Interviewer: What surface of the target does the binder cover?

Designer: A largely nonpolar patch on a VOC family protein from Xanthomonas. Its strands present a tryptophan and two methionines, beside a short helical stretch with two alanines, and charged residues line the edges. The structures and binding effects described here are all computed predictions, not measurements.

Interviewer: The target sequence is: MARPRSDGMRSVADGTRTGAAAPLRYASPMDCPVSLAPTQRMTFTTLTPMLRCADLTTALAFYTETLAFRLDGGAVAAGWVSLRHGPLALMLATRLSEDDATVSDVACSLYFRTDEVDAWWQRLHPHGRIVYPLQDFDYGMREFAIHDADGHLLQFGQTLCR

The starting design, a 92-residue minibinder, is: GKSMKQQMDDLVAQFEQAYNDFMAAEKAAGGDAAKISEGDKSRLRRQFRAARARLEAVDAALQTSTDEDAPNYKQGVKIIRALIKKYLKELQ

Predicted structure:
């Protein structure tokens, strides 16, 4: 019943840490926080992707009008915009002149988790650039993927009920 | 004092004004920034330098800010600074 329907995007699942795929029970709240010595632990606090865009006007329209992000700062003329969607934050920035092209040529990959993947598929698939269509994967996700106009990979996934 | 969001919005607005004035002058010069008159170039350089001064004040405020968006605003400042450098170079 497993179906390797989509090839290129399956490489994401290959963290090669097969032991990490074991269903671990999370620590219960009664087990206390992981550490009381914070100087010995390094953590991250937030992550905000910044996507470089060849045409910031077109990119802003897609992320606000189609992906329902809200403009929260910046402007197209300023070459930078800050976007929000619920708890998510995302920035878009113009590609600078070819003298700075080394940063601008790197496309990135974003994975969006949702409880509404079928509705997102219906909204997004007419825009084209489909990498793989909506389908169920044997690792327990219902998922599809597209590229945006700048070649960034956008994946959308929902956990299957077991 | 103004919030960090308001300081960023003010910076963005000031840069937008300089940008729009540059685009208008370039258009009037047939799409060639080299053909903008020296009087207009001098005025536009003053506008971008003023935006740079505001940018540096905003950047200084970001260094001590506790606003949760301050790191994202720092990225915006980086982009705007690069654009100011670009346009000042085009106005030489």
């Amino acid at each position: 019943m497993a179906r390797p329907r989509s090839d290129g995007m399956r490489s994401v699942a290959d963290g090669t840490r097969t032991g990490a795929a074991a269903p671990l029970r999370y620590a219960s709240p009664m087990d206390c926080p992981v550490s009381l010595a914070p100087t010995q632990r390094m953590t991250f606090t937030t992550l905000t992707p910044m996507l470089r865009c060849a045409d910031l006007t077109t990119a802003l329209a897609f992320y606000t009008e189609t992906l329902a992000f809200r403009l929260d700062g910046g402007a197209v003329a300023a070459g930078w915009v800050s976007l929000r969607h619920g708890p998510l934050a995302l920035m878009l920035a113009t590609r600078l002149s070819e003298d700075d092209a080394t940063v601008s040529d790197v496309a990135c990959s974003l994975y969006f988790r949702t409880d509404e993947v079928d509705a997102w598929w219906q909204r997004l698939h007419p825009h084209g650039r489909i990498v793989y269509p909506l389908q169920d994967f044997d690792y327990g996700m219902r998922e599809f993927a597209i590229h945006d106009a700048d070649g960034h990979l956008l994946q959308f996934g929902q956990t299957l009920c077991r | 004092g103004k919030s960090m969001k308001q300081q960023m919005d003010d910076l963005v607005a000031q840069f937008e004004q300089a940008y729009n004035d540059f685009m208008a002058a370039e258009k009037a010069a047939g799409g060639d920034a080299a053909k903008i008159s020296e009087g207009d170039k001098s005025r536009l350089r003053r506008q971008f330098r003023a935006a740079r001064a505001r940018l540096e004040a905003v950047d200084a405020a970001l260094q001590t800010s506790t606003d949760e968006d301050a790191p994202n605003y720092k990225q915006g400042v980086k982009i705007i600074r690069a654009l100011i450098k670009k346009y000042l170079k085009e106005l030489q």

How do they meet?

Designer: On binder helix 1, M8 rests against target W80, while F15 and Y19 cover the target's helical alanines, A77 and A78. On binder helix 3, N72 and Q75 meet target M91, and I79 lies over target G79, W80 and A93. This is our initial working design, meaning the best so far, against which each candidate is compared.

Interviewer: What does Y19→R do in the binder?

Designer: It is predicted to destabilize the complex. Arginine still touches target A77, as tyrosine does, but nearby binder F15 loses its contact with that alanine. A flexible, charged side chain may suit this small nonpolar spot less well than a ring.

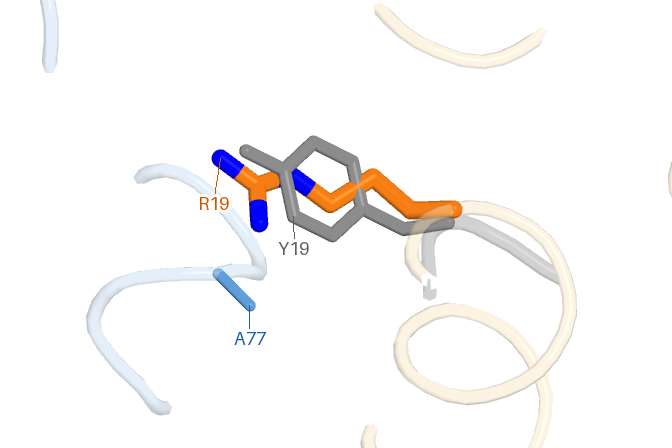
Y19→R beside target A77, with the old side chain in gray, the new one in orange and the target in blue. Throughout, dashed lines are the polar contacts of just the one model drawn; a bond that most other predictions lack is treated as absent in the text.

Interviewer: And D69→W together with G76→W, on helix 3?

Designer: That pair is predicted to destabilize the complex greatly, and no reliable bound arrangement emerges. In the working design, binder D69 forms a salt bridge with target R84, and binder G76 just grazes target W80. Losing the bridge or crowding the glycine's space could each be responsible.

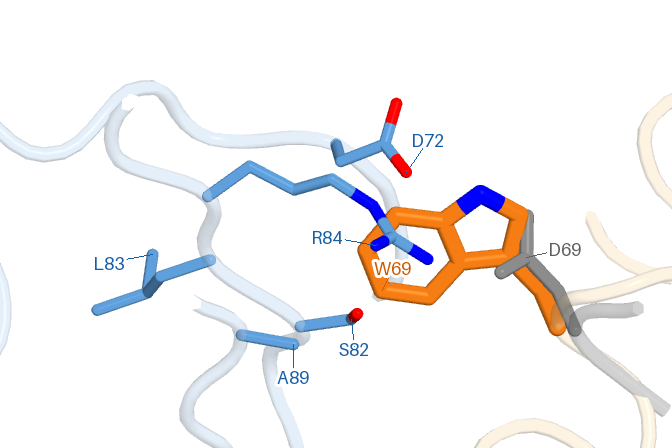
D69→W, overlaid on the earlier design's pose, near target D72, S82 and R84.

Interviewer: What about Y19→I with I79→W?

Designer: Strong destabilization is predicted here too. The original residues touch target A77 and the area around target W80, respectively, but this candidate cannot be placed with confidence, so its contacts are unknown. Tryptophan may be too bulky there, though the two mutations are not separated.

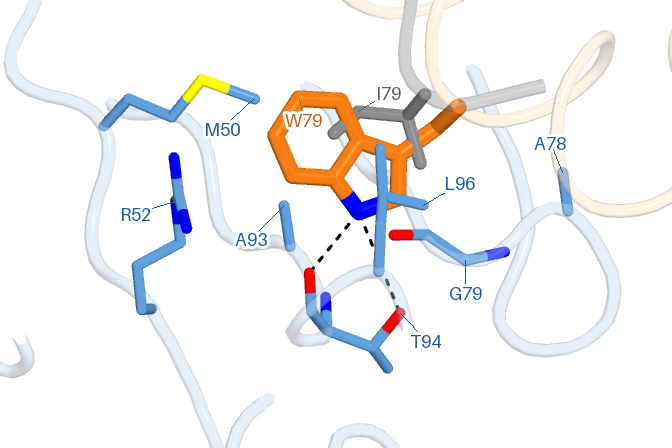
I79→W among target G79, A93, T94 and L96.

Interviewer: How does Q75→L fare?

Designer: The prediction is a less stable complex. Binder Q75 touches target M91, and leucine reaches both M91 and M50 of the target. A nonpolar side chain against two methionines looks attractive, so the contacts do not explain this result.

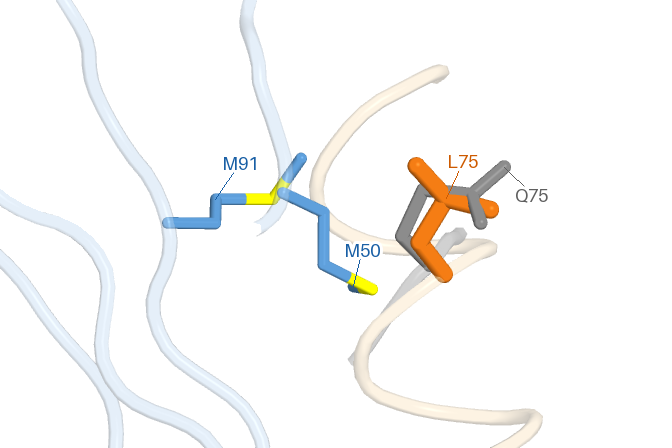
Q75→L next to target M50 and M91.

Interviewer: What happens with Y19→H?

Designer: Predicted stability is essentially unchanged. Histidine lies against target A77 just as tyrosine does, suggesting that a smaller aromatic ring can do the same job. The starting sequence remains the working design.

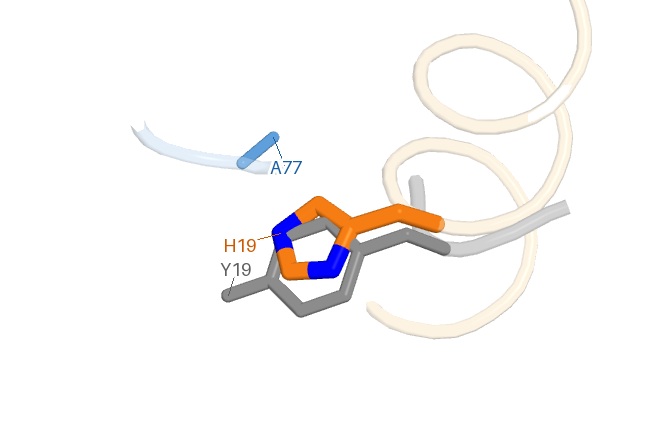
Y19→H beside target A77.

Interviewer: And Y19→H combined with Q75→E?

Designer: This candidate is predicted to stabilize the complex, and both mutations enter the working design. Binder H19 keeps the contact with target A77, while binder E75 touches target M50 as well as M91. Elsewhere, binder K5 gains a hydrogen bond to the backbone of target D72, and binder E16 loses touch with target A75. Since Y19→H alone is neutral, glutamate probably supplies the gain, though the two may cooperate. Leucine also reaches target M50, so that contact is not explanation enough.

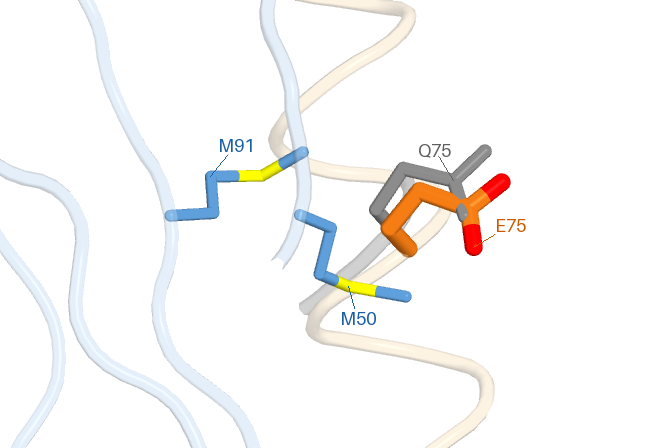
Q75→E next to target M50 and M91.

Interviewer: What does I79→H do?

Designer: It is predicted to stabilize the complex and is carried forward. Histidine keeps isoleucine's contacts, which at this stage are target G79, W80, A93 and L96, and adds a hydrogen bond to the backbone of target T94. Binder K78 also comes to rest on target L96. The compact ring plausibly fits the site while giving a backbone polar group a partner, which isoleucine's side chain cannot do.

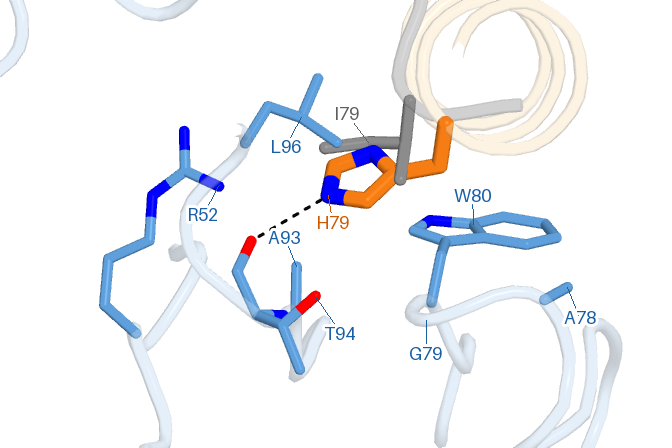
I79→H among target G79, W80, A93, T94 and L96.

Interviewer: How about F15→M with K78→Y?

Designer: A large loss of stability is predicted. Binder F15 spans target A77 and A78, whereas methionine holds only A78. Binder K78 touches target L96 and forms a salt bridge with target D99, whereas tyrosine finds no lasting partner. Binder V12 and E16 gain contacts, but binder K5, E75 and H79 lose some, so the interface seems to shift. Either mutation could be the cause.

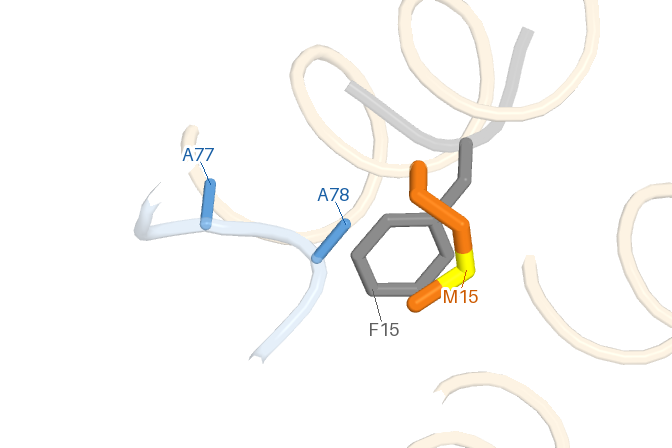
F15→M beside target A77 and A78.

Interviewer: And K5→N with K85→R?

Designer: Together they are predicted to destabilize the complex. The shorter asparagine only brushes target D72, without lysine's hydrogen bond to its backbone. Binder K85 has marginal contact with target E98, and arginine has no consistent contact at all. Binder H79 also loses target A93. The missing hydrogen bond is a reasonable suspect, but it is not isolated.

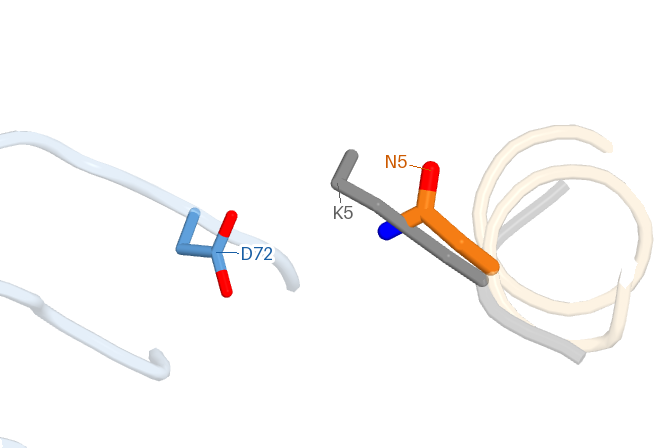
K5→N near target D72.

Interviewer: What comes of H19→M with A82→K?

Designer: The complex is predicted to be much less stable. Methionine scarcely reaches target A77, where histidine sits snugly. Binder A82 only skims target L96 and E98, while lysine leans on L96 and forms a salt bridge with target D99. Binder K78 loses its own contact with target L96, however, so the lysines may compete. A new salt bridge does not guarantee a net gain.

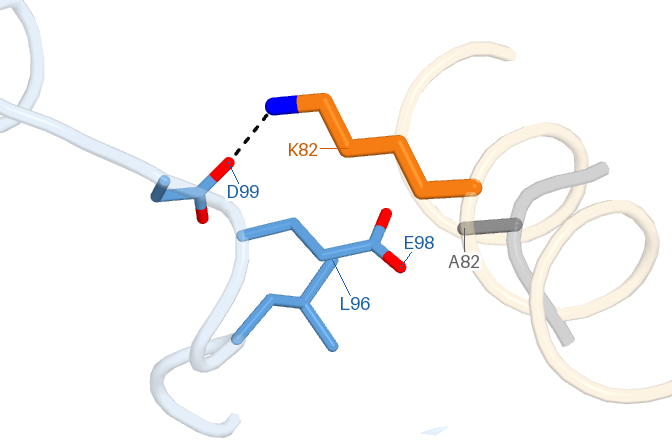
A82→K near target L96, E98 and D99.

Interviewer: What about D69→F with H79→L?

Designer: They are predicted to destabilize the complex severely, leaving the binder's placement uncertain. Phenylalanine cannot replace aspartate's salt bridge to target R84, nor can leucine's side chain replace histidine's hydrogen bond to target T94. Binder D69 does sit near a like charge, target D72, but any relief of that repulsion appears to be outweighed.

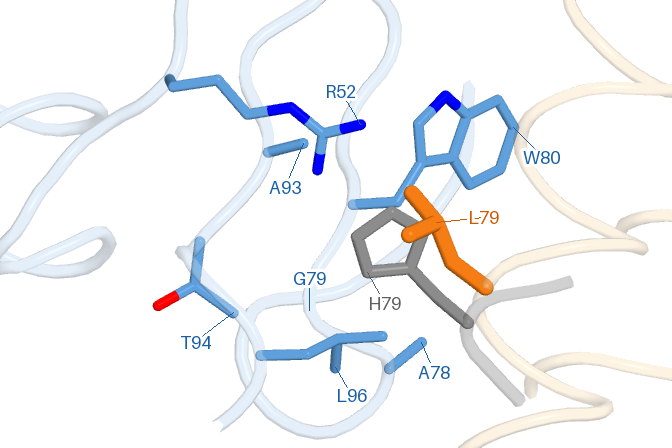
H79→L among target G79, W80, A93, T94 and L96.

Interviewer: And E75→N with H79→Y?

Designer: Predicted stability falls. Tyrosine keeps histidine's contacts, including the hydrogen bond, and also presses against target T94, while binder K78 gains a hydrogen bond to target T102. Asparagine retains target M50 and M91 but lacks the contact glutamate makes here with target W80. The shorter, neutral side chain or the larger ring might cost more than the added contacts return.

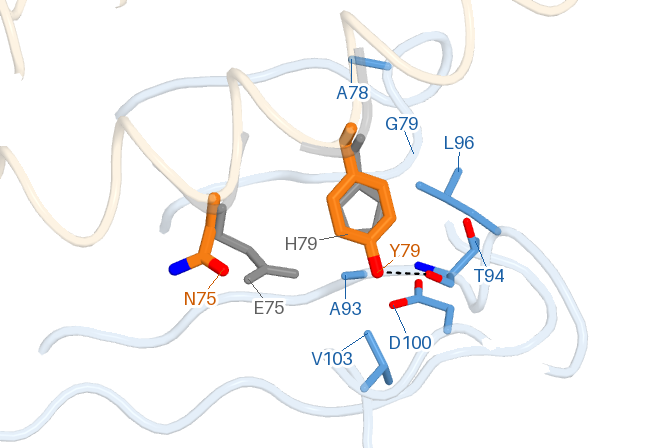
H79→Y and E75→N, with target G79, A93, T94 and L96.

Interviewer: What does F15→I do by itself?

Designer: It is predicted to destabilize the complex sharply. Isoleucine keeps target A78 but loses A77, and a new contact between binder H79 and target M50 does not compensate. A branched side chain probably covers this shallow alanine surface less well than phenylalanine's flat ring.

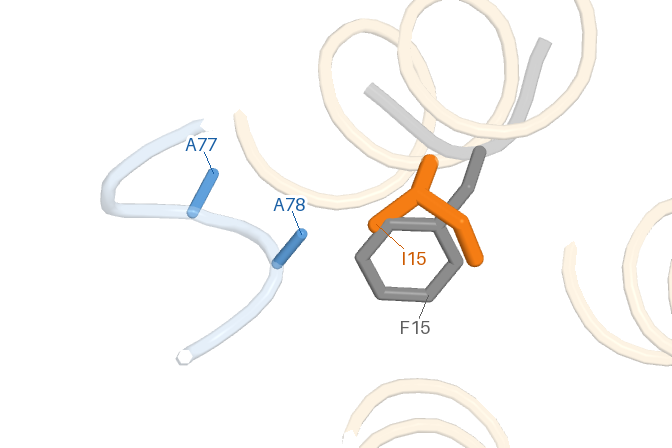
F15→I beside target A77 and A78.

Interviewer: How about S42→E with N72→I?

Designer: The pair is predicted to stabilize the complex, so both join the working design. Binder N72 touches only target M91 at this stage, while isoleucine reaches target T48 too, and its nonpolar side chain suits methionine and threonine's methyl group. Binder position 42, on helix 2, has no persistent target contact before or after. That makes isoleucine the likelier contributor, although an indirect effect of the glutamate remains possible.

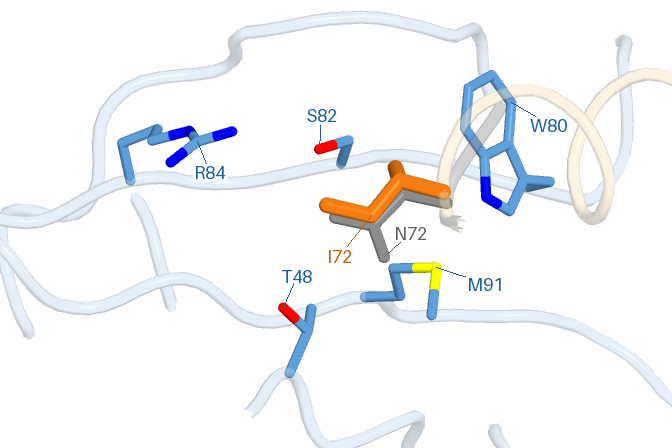
N72→I near target T48, W80 and M91.

Interviewer: What happens with H19→M and E75→I?

Designer: A large destabilization is predicted. Methionine maintains the contact with target A77 this time, while isoleucine keeps target M91 and loses glutamate's contact with target M50. Both candidates containing H19→M fare very poorly, but each carries another mutation, so the blame cannot be assigned.

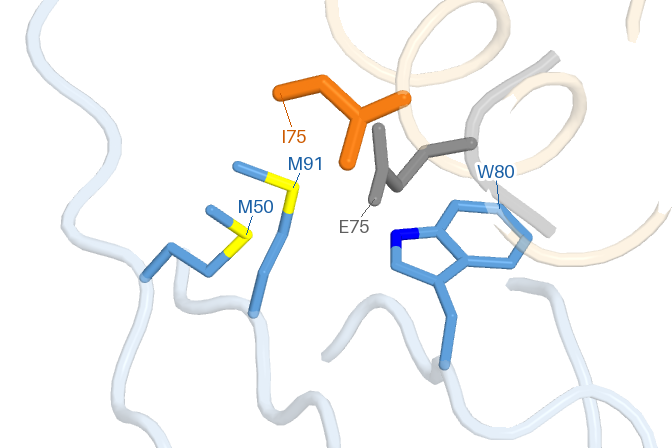
E75→I next to target M50, W80 and M91.

Interviewer: And H19→Y with E75→N?

Designer: That candidate is predicted to destabilize the complex. Tyrosine still meets target A77, and asparagine still meets target M50 and M91, so the contacts offer no explanation. Because tyrosine and histidine are interchangeable in the starting design, suspicion falls on losing glutamate's length or charge.

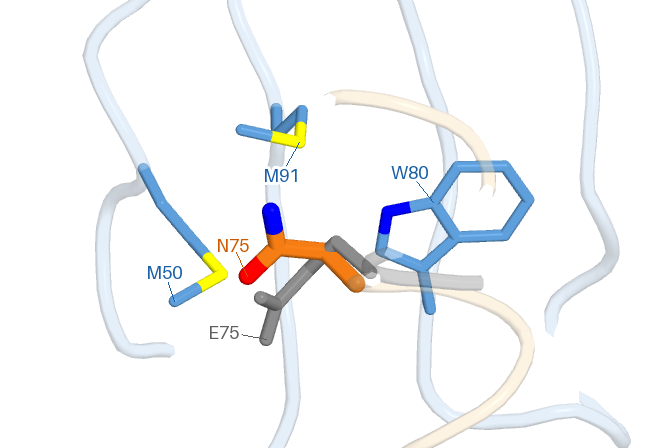
E75→N next to target M50, W80 and M91.

Interviewer: What does F15→L do?

Designer: It lowers the predicted stability of the complex. In this working design, phenylalanine touches only target A78, and so does leucine. Meanwhile, target M50 exchanges its contact with binder E75 for one with binder H79. Reaching target A77 therefore cannot be phenylalanine's whole advantage, and its shape may help seat the binder more generally.

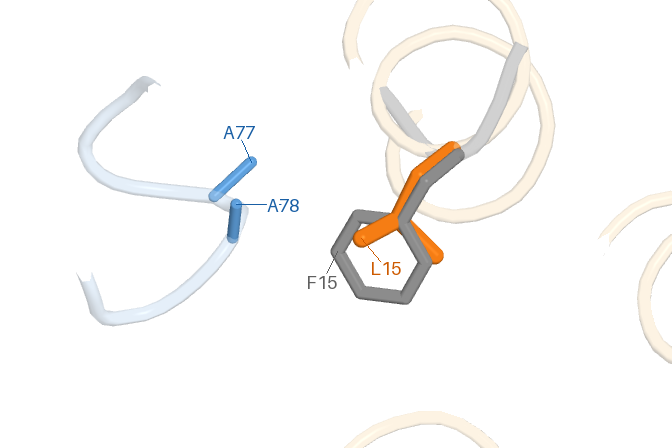
F15→L beside target A77 and A78, with the old binder overlaid on the new pose.

Interviewer: Which design comes out best overall?

Designer: The one carrying Y19→H, S42→E, N72→I, Q75→E and I79→H. Together these are predicted to stabilize the complex greatly relative to the start, with a confidently modelled interface.

Its sequence is: GKSMKQQMDDLVAQFEQAHNDFMAAEKAAGGDAAKISEGDKERLRRQFRAARARLEAVDAALQTSTDEDAPIYKEGVKHIRALIKKYLKELQ

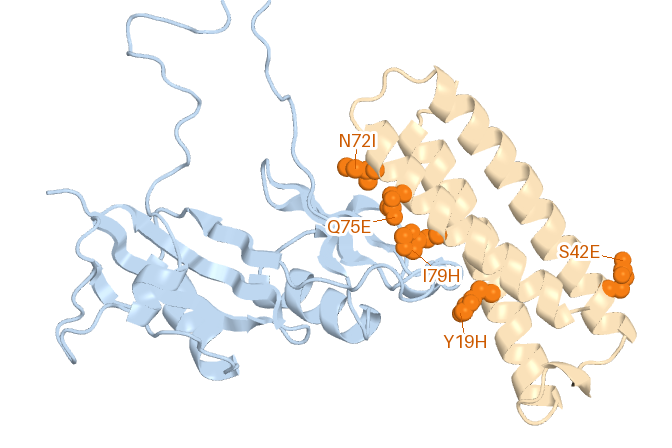
The whole final complex, with the target in pale blue, the binder in pale orange and side chains that differ from the start as orange spheres.

Interviewer: So what does this target want from a binder?

Designer: The predictions favor two helices covering the nonpolar patch, supported by well-placed polar groups. On binder helix 1, they favor phenylalanine at 15 against target A78, a histidine or tyrosine ring at 19 against target A77, and probably lysine at 5 to reach the backbone of target D72.

On binder helix 3, they favor histidine at 79, which lies against target W80, A93 and L96 and hydrogen-bonds to the backbone of target T94. With less certainty, since the evidence comes from paired mutations, they favor glutamate at 75 over the target's methionines, isoleucine at 72 against target T48 and M91, aspartate at 69 opposite target R84, and lysine at 78 beside target L96. Binder M8 covers target W80, and binder I80 and L83 cover target A78, though alternatives there are untested.

The predictions argue against isoleucine or leucine at binder position 15, arginine at 19 and leucine at 75, and more tentatively against methionine at 19 and large aromatics at 69, 76 and 79. They favor side chains that fit each site over simply adding bulk, hydrophobicity or contacts.